Student: The target is the cell wall assembly and cell proliferation coordinating protein from Rhodopirellula baltica.

Target sequence: MNSADPTILDHIRKVMPSATFDPPATPEMVVAAERLLGVRLPLWLRDIYLACNGFVGPTDVRYLYPLDGEDGAAEFTLFLRSEWTLPWIERATIFSENGLGGSLTVHWGILDGQLIEWCYGDGPEYSVADGDIFALLAREQTLWDETEANAE

Starting minibinder: MVLLSKRYFLVLLTFRFRGRPIRRKYATTFRDEDGTEYELEYFPDGTVRLIRKSEGGDEVIKDFEDIDEAVEFLEELLEESEDIELINSRPIR

A model of the two together, with the target as the first chain:
């Protein structure tokens, strides 16, 4: 067994077993998105996109928007750039809702290579995420498990 | 409850629900600037239903084939509002 080399989707499924993945993006799609946004995606995010062009969690929350298309990360980021005077948004990519069921206003993104969280209601302020994407997904799964347990 | 610009709200709906099946029915409850409360229901087959809520009972306003049709209708229905109060958005039975 090659424990040092699990696939990135296997890692996601380990922390979020009900994850449903879209077909992979192509390298050309990644380059096109980076060109459109004027940024470079960190290697870990590119690796995820090359394995799946989006995925959802246990409540159909989009933890990863597709890169392309009308409902993709690039278009959403461009929308935010056009609608808001956020000093950092021109260097950022917003790729996700953080997904606490009905938390339509909390998003994850990349800014200067760092994973960030931004909440619309907090205005221009963002937080640098604690840990990597897998740590965030594990915490999201835990929160959802707790929320469902407390609801019944 | 979160106060959103209408445009941001409508864009979020499209990004969340366009183009993929959902596994559970969803309800998004919101209020316009006049205080009228609505519920937008999203079904696993991709169809959408708009309901106006009131003390006297709920009224189905319209059914839509997809979220894009619903958002187009909401742009007109809510044309006098610049802000929307998002009450919640959650899976339902």
């Amino acid at each position: 067994m090659n424990s040092a080399d699990p696939t990135i989707l296997d890692h996601i499924r380990k922390v979020m077993p009900s994850a449903t993945f879209d077909p992979p993006a192509t390298p050309e799609m990644v380059v096109a998105a980076e060109r459109l946004l004027g940024v470079r995606l960190p290697l870990w995010l590119r690796d995820i996109y090359l394995a799946c062009n989006g995925f959802v969690g246990p409540t159909d929350v989009r933890y990863l928007y597709p890169l392309d298309g009308e409902d993709g990360a690039a278009e959403f980021t461009l929308f935010l750039r056009s609608e808001w005077t956020l000093p950092w948004i021109e260097r950022a990519t917003i790729f996700s809702e953080n997904g606490l069921g009905g938390s339509l206003t909390v998003h994850w993104g990349i800014l200067d290579g760092q994973l960030i969280e931004w909440c619309y209601g907090d205005g221009p302020e963002y937080s640098v995420a604690d840990g990597d994407i897998f740590a965030l997904l594990a915490r999201e799964q835990t929160l959802w498990d707790e929320t469902e347990a407390n609801a019944e | 409850m979160v106060l959103l610009s209408k445009r941001y709200f409508l864009v979020l709906l499209t990004f969340r629900f366009r183009g993929r099946p959902i596994r559970r029915k969803y309800a998004t409850t919101f209020r316009d600037e006049d205080g009228t409360e609505y519920e937008l229901e999203y079904f696993p087959d991709g169809t959408v239903r708009l309901i106006r809520k009131s003390e006297g009972g709920d009224e189905v306003i319209k059914d839509f084939e997809d979220i894009d049709e619903a958002v187009e209708f909401l742009e007109e229905l809510l044309e006098e509002s610049e802000d929307i109060e998002l009450i919640n958005s959650r899976p339902i039975r």

The structures and outcomes discussed here are computed predictions, plausible but untested by experiment.

What does R23->L do to the binder?

Tutor: R23, in a loop, forms a salt bridge with target D60 and a hydrogen bond to the backbone of target G57. The variant ranks lower. Leucine keeps only a main-chain bond to D60, so the loss of arginine's charged, hydrogen-bonding tip is the likely cost.

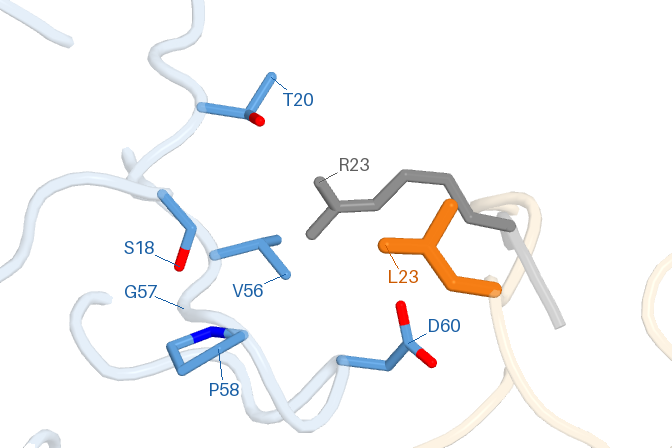
R23->L near target G57 and D60, with the old side chain gray, the new one orange and target residues blue. These views use one predicted model apiece and draw its polar contacts as dashes; the text counts only contacts that most of the models share.

Student: And its neighbor, I22->L?

Tutor: I22 rests against target D60. This variant comes out ahead in the prediction and becomes the template, the design that further mutations build on. Leucine touches the same residue, but binder Y26 now packs against D60 and hydrogen-bonds to it. The different branching may let this region settle more closely.

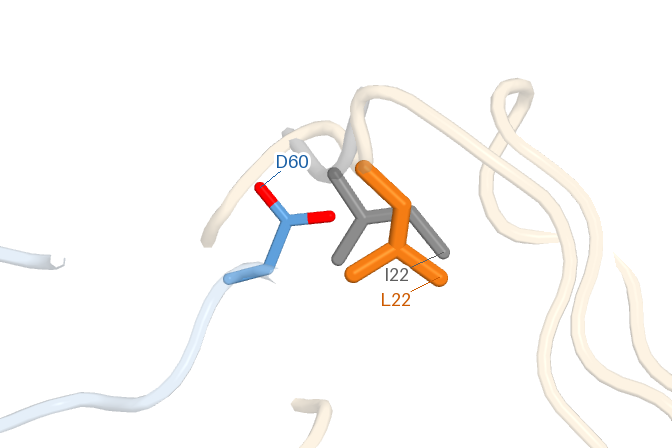
I22->L beside target D60.

Student: What about P91->D?

Tutor: P91, in a binder strand, lies against target T59 and W144. The mutation is predicted to be tolerated, with no gain, so the template stays. Aspartate only grazes target G99, suggesting that the proline's packing is dispensable.

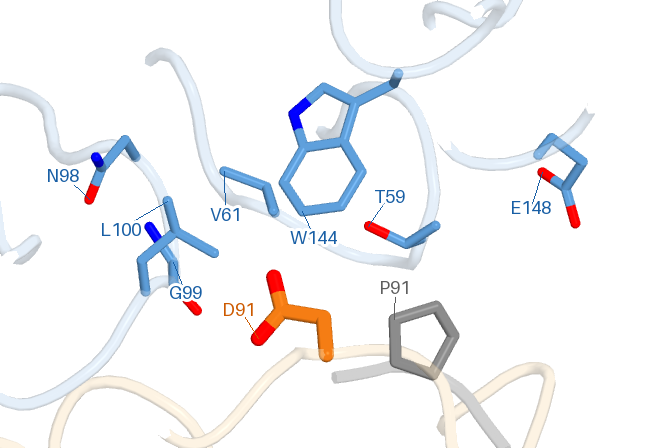
P91->D with target T59, G99 and W144.

Student: How does V11->A fare?

Tutor: V11, on the binder's first helix, touches target F79. The variant ranks about level and is not kept. Alanine still reaches F79, so valine's extra bulk seems to add little.

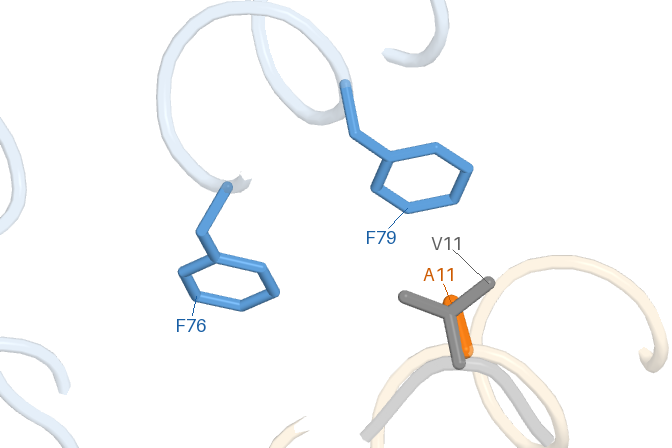
V11->A near target F76 and F79.

Student: Suppose S5->R and V11->R come together?

Tutor: Binder S5 makes a main-chain hydrogen bond to target Y120, and V11 has its F79 contact. The pair is superior by the score, and both enter the template. R5 forms a salt bridge with target E83 and leans on W84. R11 still touches target F79 while bonding to the E70 backbone and pairing with D71. Arginine plausibly suits aromatic surfaces edged with acids, but this variant cannot divide the credit.

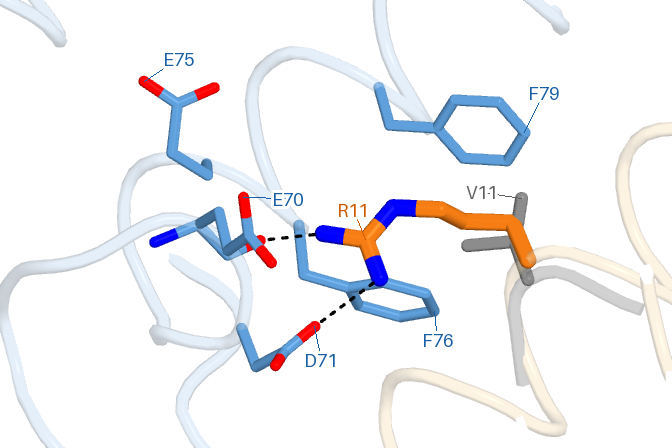
V11->R with target E70, D71 and F79.

Student: What happens with S89->L?

Tutor: Binder S89 hydrogen-bonds to the backbone of target G99 and pairs main chain to main chain with G102. The mutation is predicted to be damaging. Both bonds disappear, and leucine merely brushes target G99 through G101. A bulky side chain probably keeps the strand from approaching this glycine-rich loop.

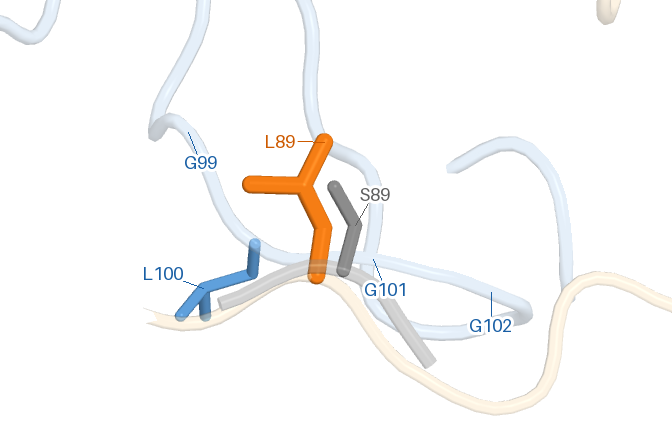
S89->L beside the target loop from G99 to G102.

Student: And R11->D with R18->E?

Tutor: Both binder arginines form salt bridges with target D71, and R18 also pairs with E70. The variant ranks far lower, and the prediction finds no reliable placement for it, so new contacts cannot be described. Two acids facing an acidic patch would be expected to repel it, though neither mutation can be blamed alone.

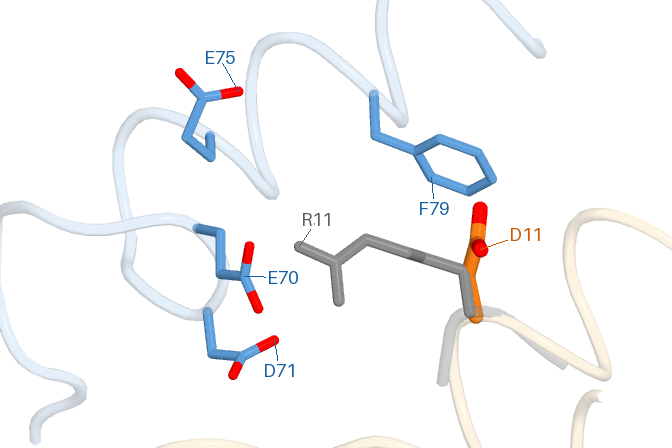
R11->D near target E70, D71 and F79, with the variant overlaid on the template's pose.

Student: What does I87->V do?

Tutor: Binder I87 has only a glancing contact with target S103. The ranking is essentially unchanged, and the template stands. Valine makes no consistent contact, as fits a position at the interface's margin.

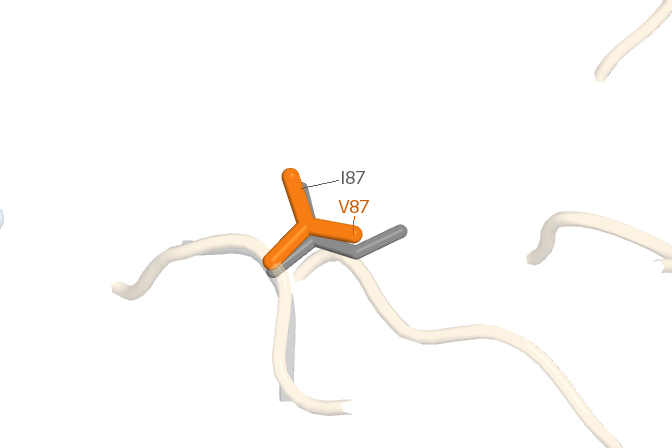
I87->V, with no target residue near enough to draw.

Student: How about R20->Y with N88->G?

Tutor: Binder R20 bonds to the backbone of target D60 and lies against R62 despite their like charges, while N88 skims target G102 and S103. This variant comes out behind. Tyrosine packs against target V56 and R62 without the D60 bond, and glycine has no stable contact. Either the missing bond or a strand loosened by glycine could be responsible.

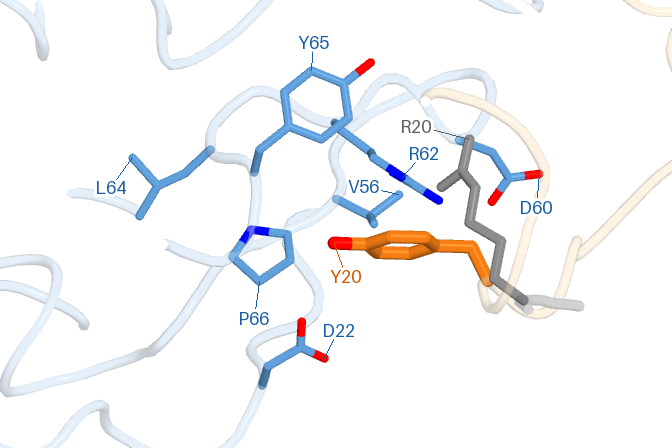
R20->Y with target V56, D60 and R62.

Student: What if the binder takes R5->M?

Tutor: R5 pairs with target E83 and rests on W84. The mutation is predicted to be neutral, so arginine stays. Methionine keeps the W84 packing and makes a main-chain bond to target Y120. The E83 salt bridge therefore looks optional, hinting that R11 mattered more when the two arginines arrived.

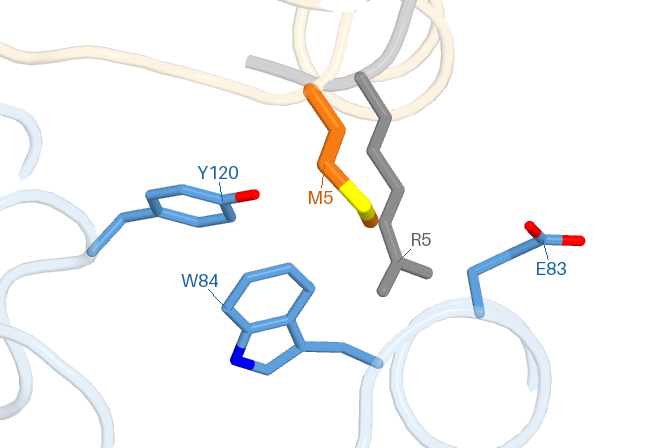
R5->M with target E83, W84 and Y120.

Student: And L12->V?

Tutor: L12, on the first helix, contacts target F76. The variant is inferior by the score. Valine still touches F76 and adds target L104, so its own contacts do not explain the drop. Its branching next to the backbone may suit the helix poorly.

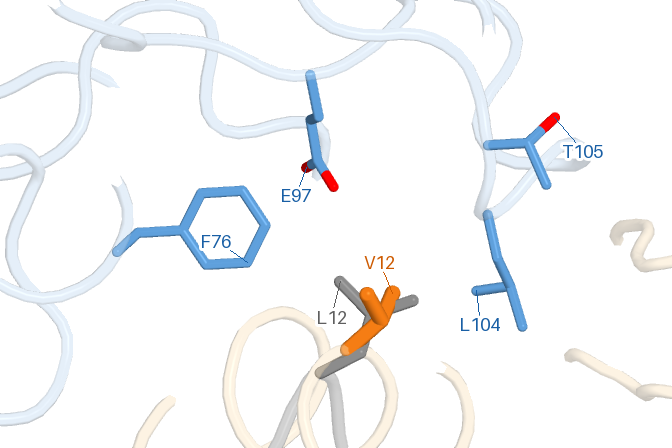
L12->V with target F76 and L104.

Student: What comes of Y8->H with R18->K?

Tutor: Binder Y8 nestles among target F79, L80, W84 and Y120 and hydrogen-bonds to H107, while R18 bridges target E70 and D71. The pair is predicted to be severely damaging. Histidine bonds to target E83 but gives up L80, Y120 and H107, and lysine pairs only with E70. A poorly filled tyrosine pocket is a plausible cause, though the lysine may contribute.

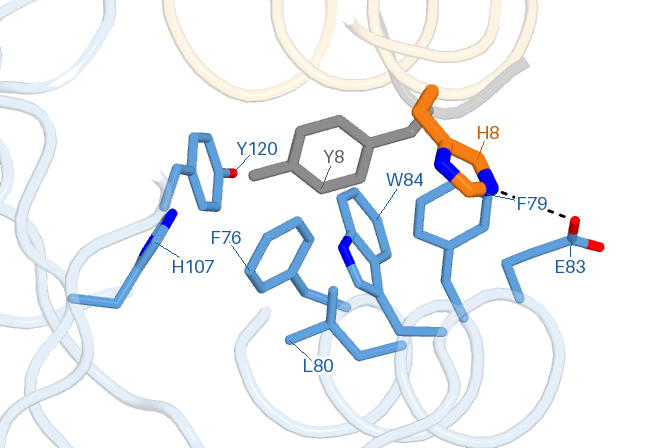
Y8->H among target F79, L80, E83, W84, H107 and Y120.

Student: What about R18->H alone?

Tutor: This replaces the arginine that pairs with target E70 and D71, and the variant ranks lower. Histidine hydrogen-bonds to D71 and, through its main chain, to target R62. Its own salt bridges go, as do those from binder R5 to E83 and R11 to D71. The ring may disturb the wider fit, but the cause is uncertain.

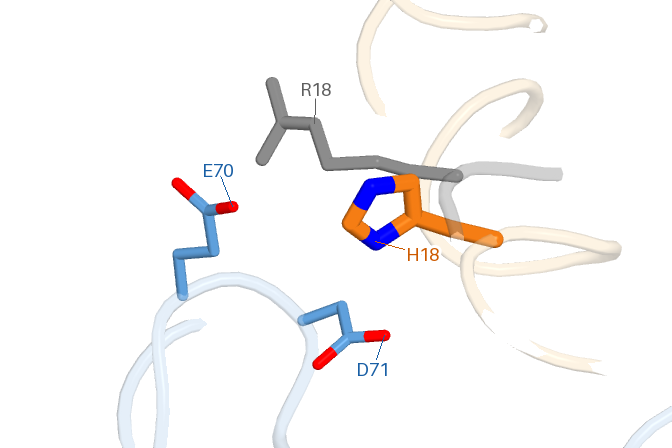
R18->H near target E70 and D71.

Student: How does F15->M do?

Tutor: F15, on the first helix, packs against target Y65, D71, G72, F76 and E97. The mutation is predicted to be advantageous and joins the template. Methionine retains Y65, D71 and F76 and adds a main-chain bond to target R62, while binder R11 now reaches F76. A flexible chain may fit this partly polar site better than a rigid ring.

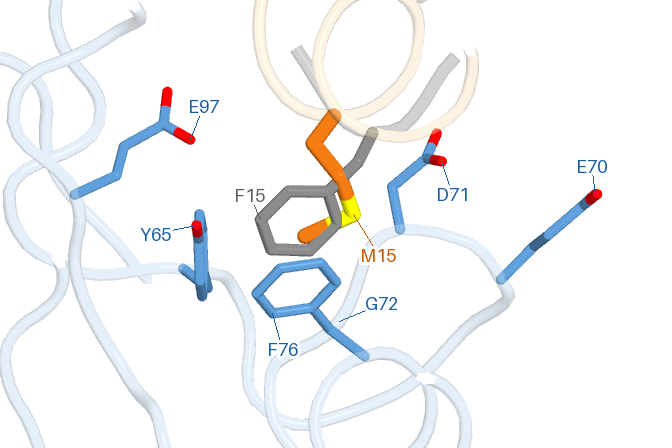
F15->M with target Y65, D71, G72, F76 and E97.

Student: And L12->E?

Tutor: In this template, L12 touches target F76 and L100. The mutation is predicted to be tolerated but brings no gain, so leucine remains. Glutamate keeps the L100 contact despite sitting near the like charge of target E97. Since it fares better than valine did, an unbranched start to the side chain may matter more here than hydrophobicity.

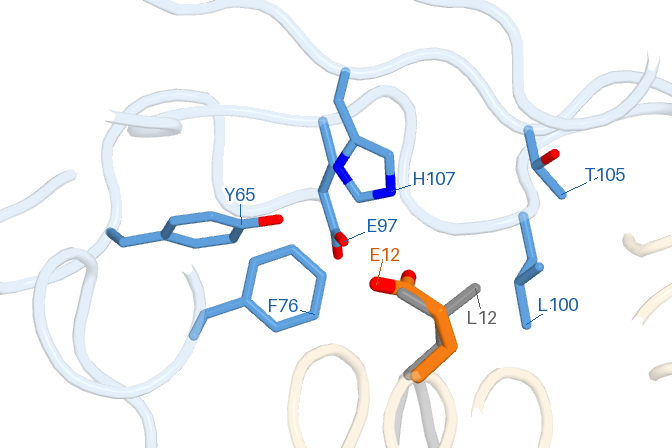
L12->E with target F76, E97 and L100.

Student: What about R18->N with L86->V?

Tutor: Binder R18 pairs with target E70 and D71 and has a main-chain bond to R62, while L86 only grazes target L100 and T105. The variant ranks higher, and both mutations are kept. Asparagine holds the R62 bond and hydrogen-bonds to D71, and valine packs against target G101 and G102. Salt bridges at position 18 are apparently not essential. Histidine made similar bonds yet fell behind, so the gain could reflect asparagine's smaller size, valine's packing or both.

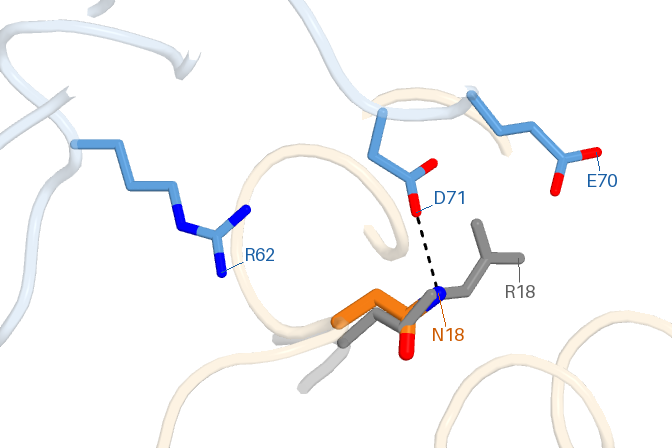
R18->N with target R62, E70 and D71.

Student: Which design is best overall?

Tutor: That variant, which carries S5->R, V11->R, F15->M, R18->N, I22->L and L86->V. It ranks far above the starting design, and its interface is predicted with confidence.

Final sequence: MVLLRKRYFLRLLTMRFNGRPLRRKYATTFRDEDGTEYELEYFPDGTVRLIRKSEGGDEVIKDFEDIDEAVEFLEELLEESEDIEVINSRPIR

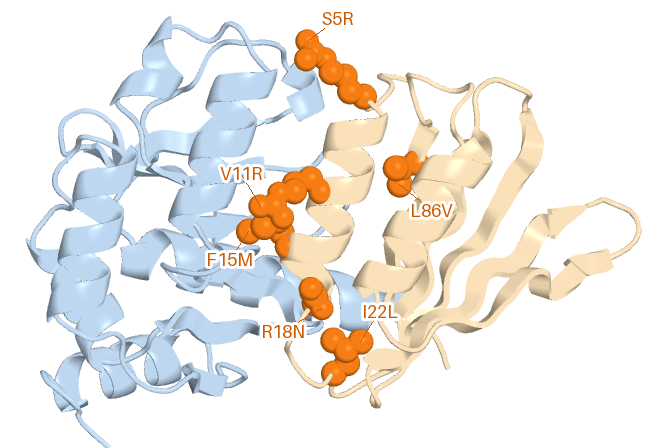
The final complex, with the target pale blue, the binder pale orange and side chains that differ from the start as orange spheres.

Student: What does this target want from a binder?

Tutor: The predictions favor a helix laid along the target's aromatic surface and its acidic border. The best design has tyrosine at binder position 8, among target L80, W84, H107 and Y120, arginine at 11, spanning F79 and D71, and flexible methionine at 15, against Y65 and F76. Position 5 accepts arginine or methionine against target W84.

In the following binder loop, they favor R23 for target D60 and G57, with leucine at 22 helping Y26 reach D60. Asparagine at 18 does well beside target D71, at least alongside valine at 86. Small side chains, V86 and S89, seem to suit the strand facing the target's glycine-rich loop, while positions 87 and 91 tolerate the changes tried.

The predictions disfavor leucine at 23 or 89, valine at 12, histidine at 18, and Y20 combined with G88. They weigh most heavily against H8 combined with K18, and against acids at both 11 and 18, facing target E70 and D71.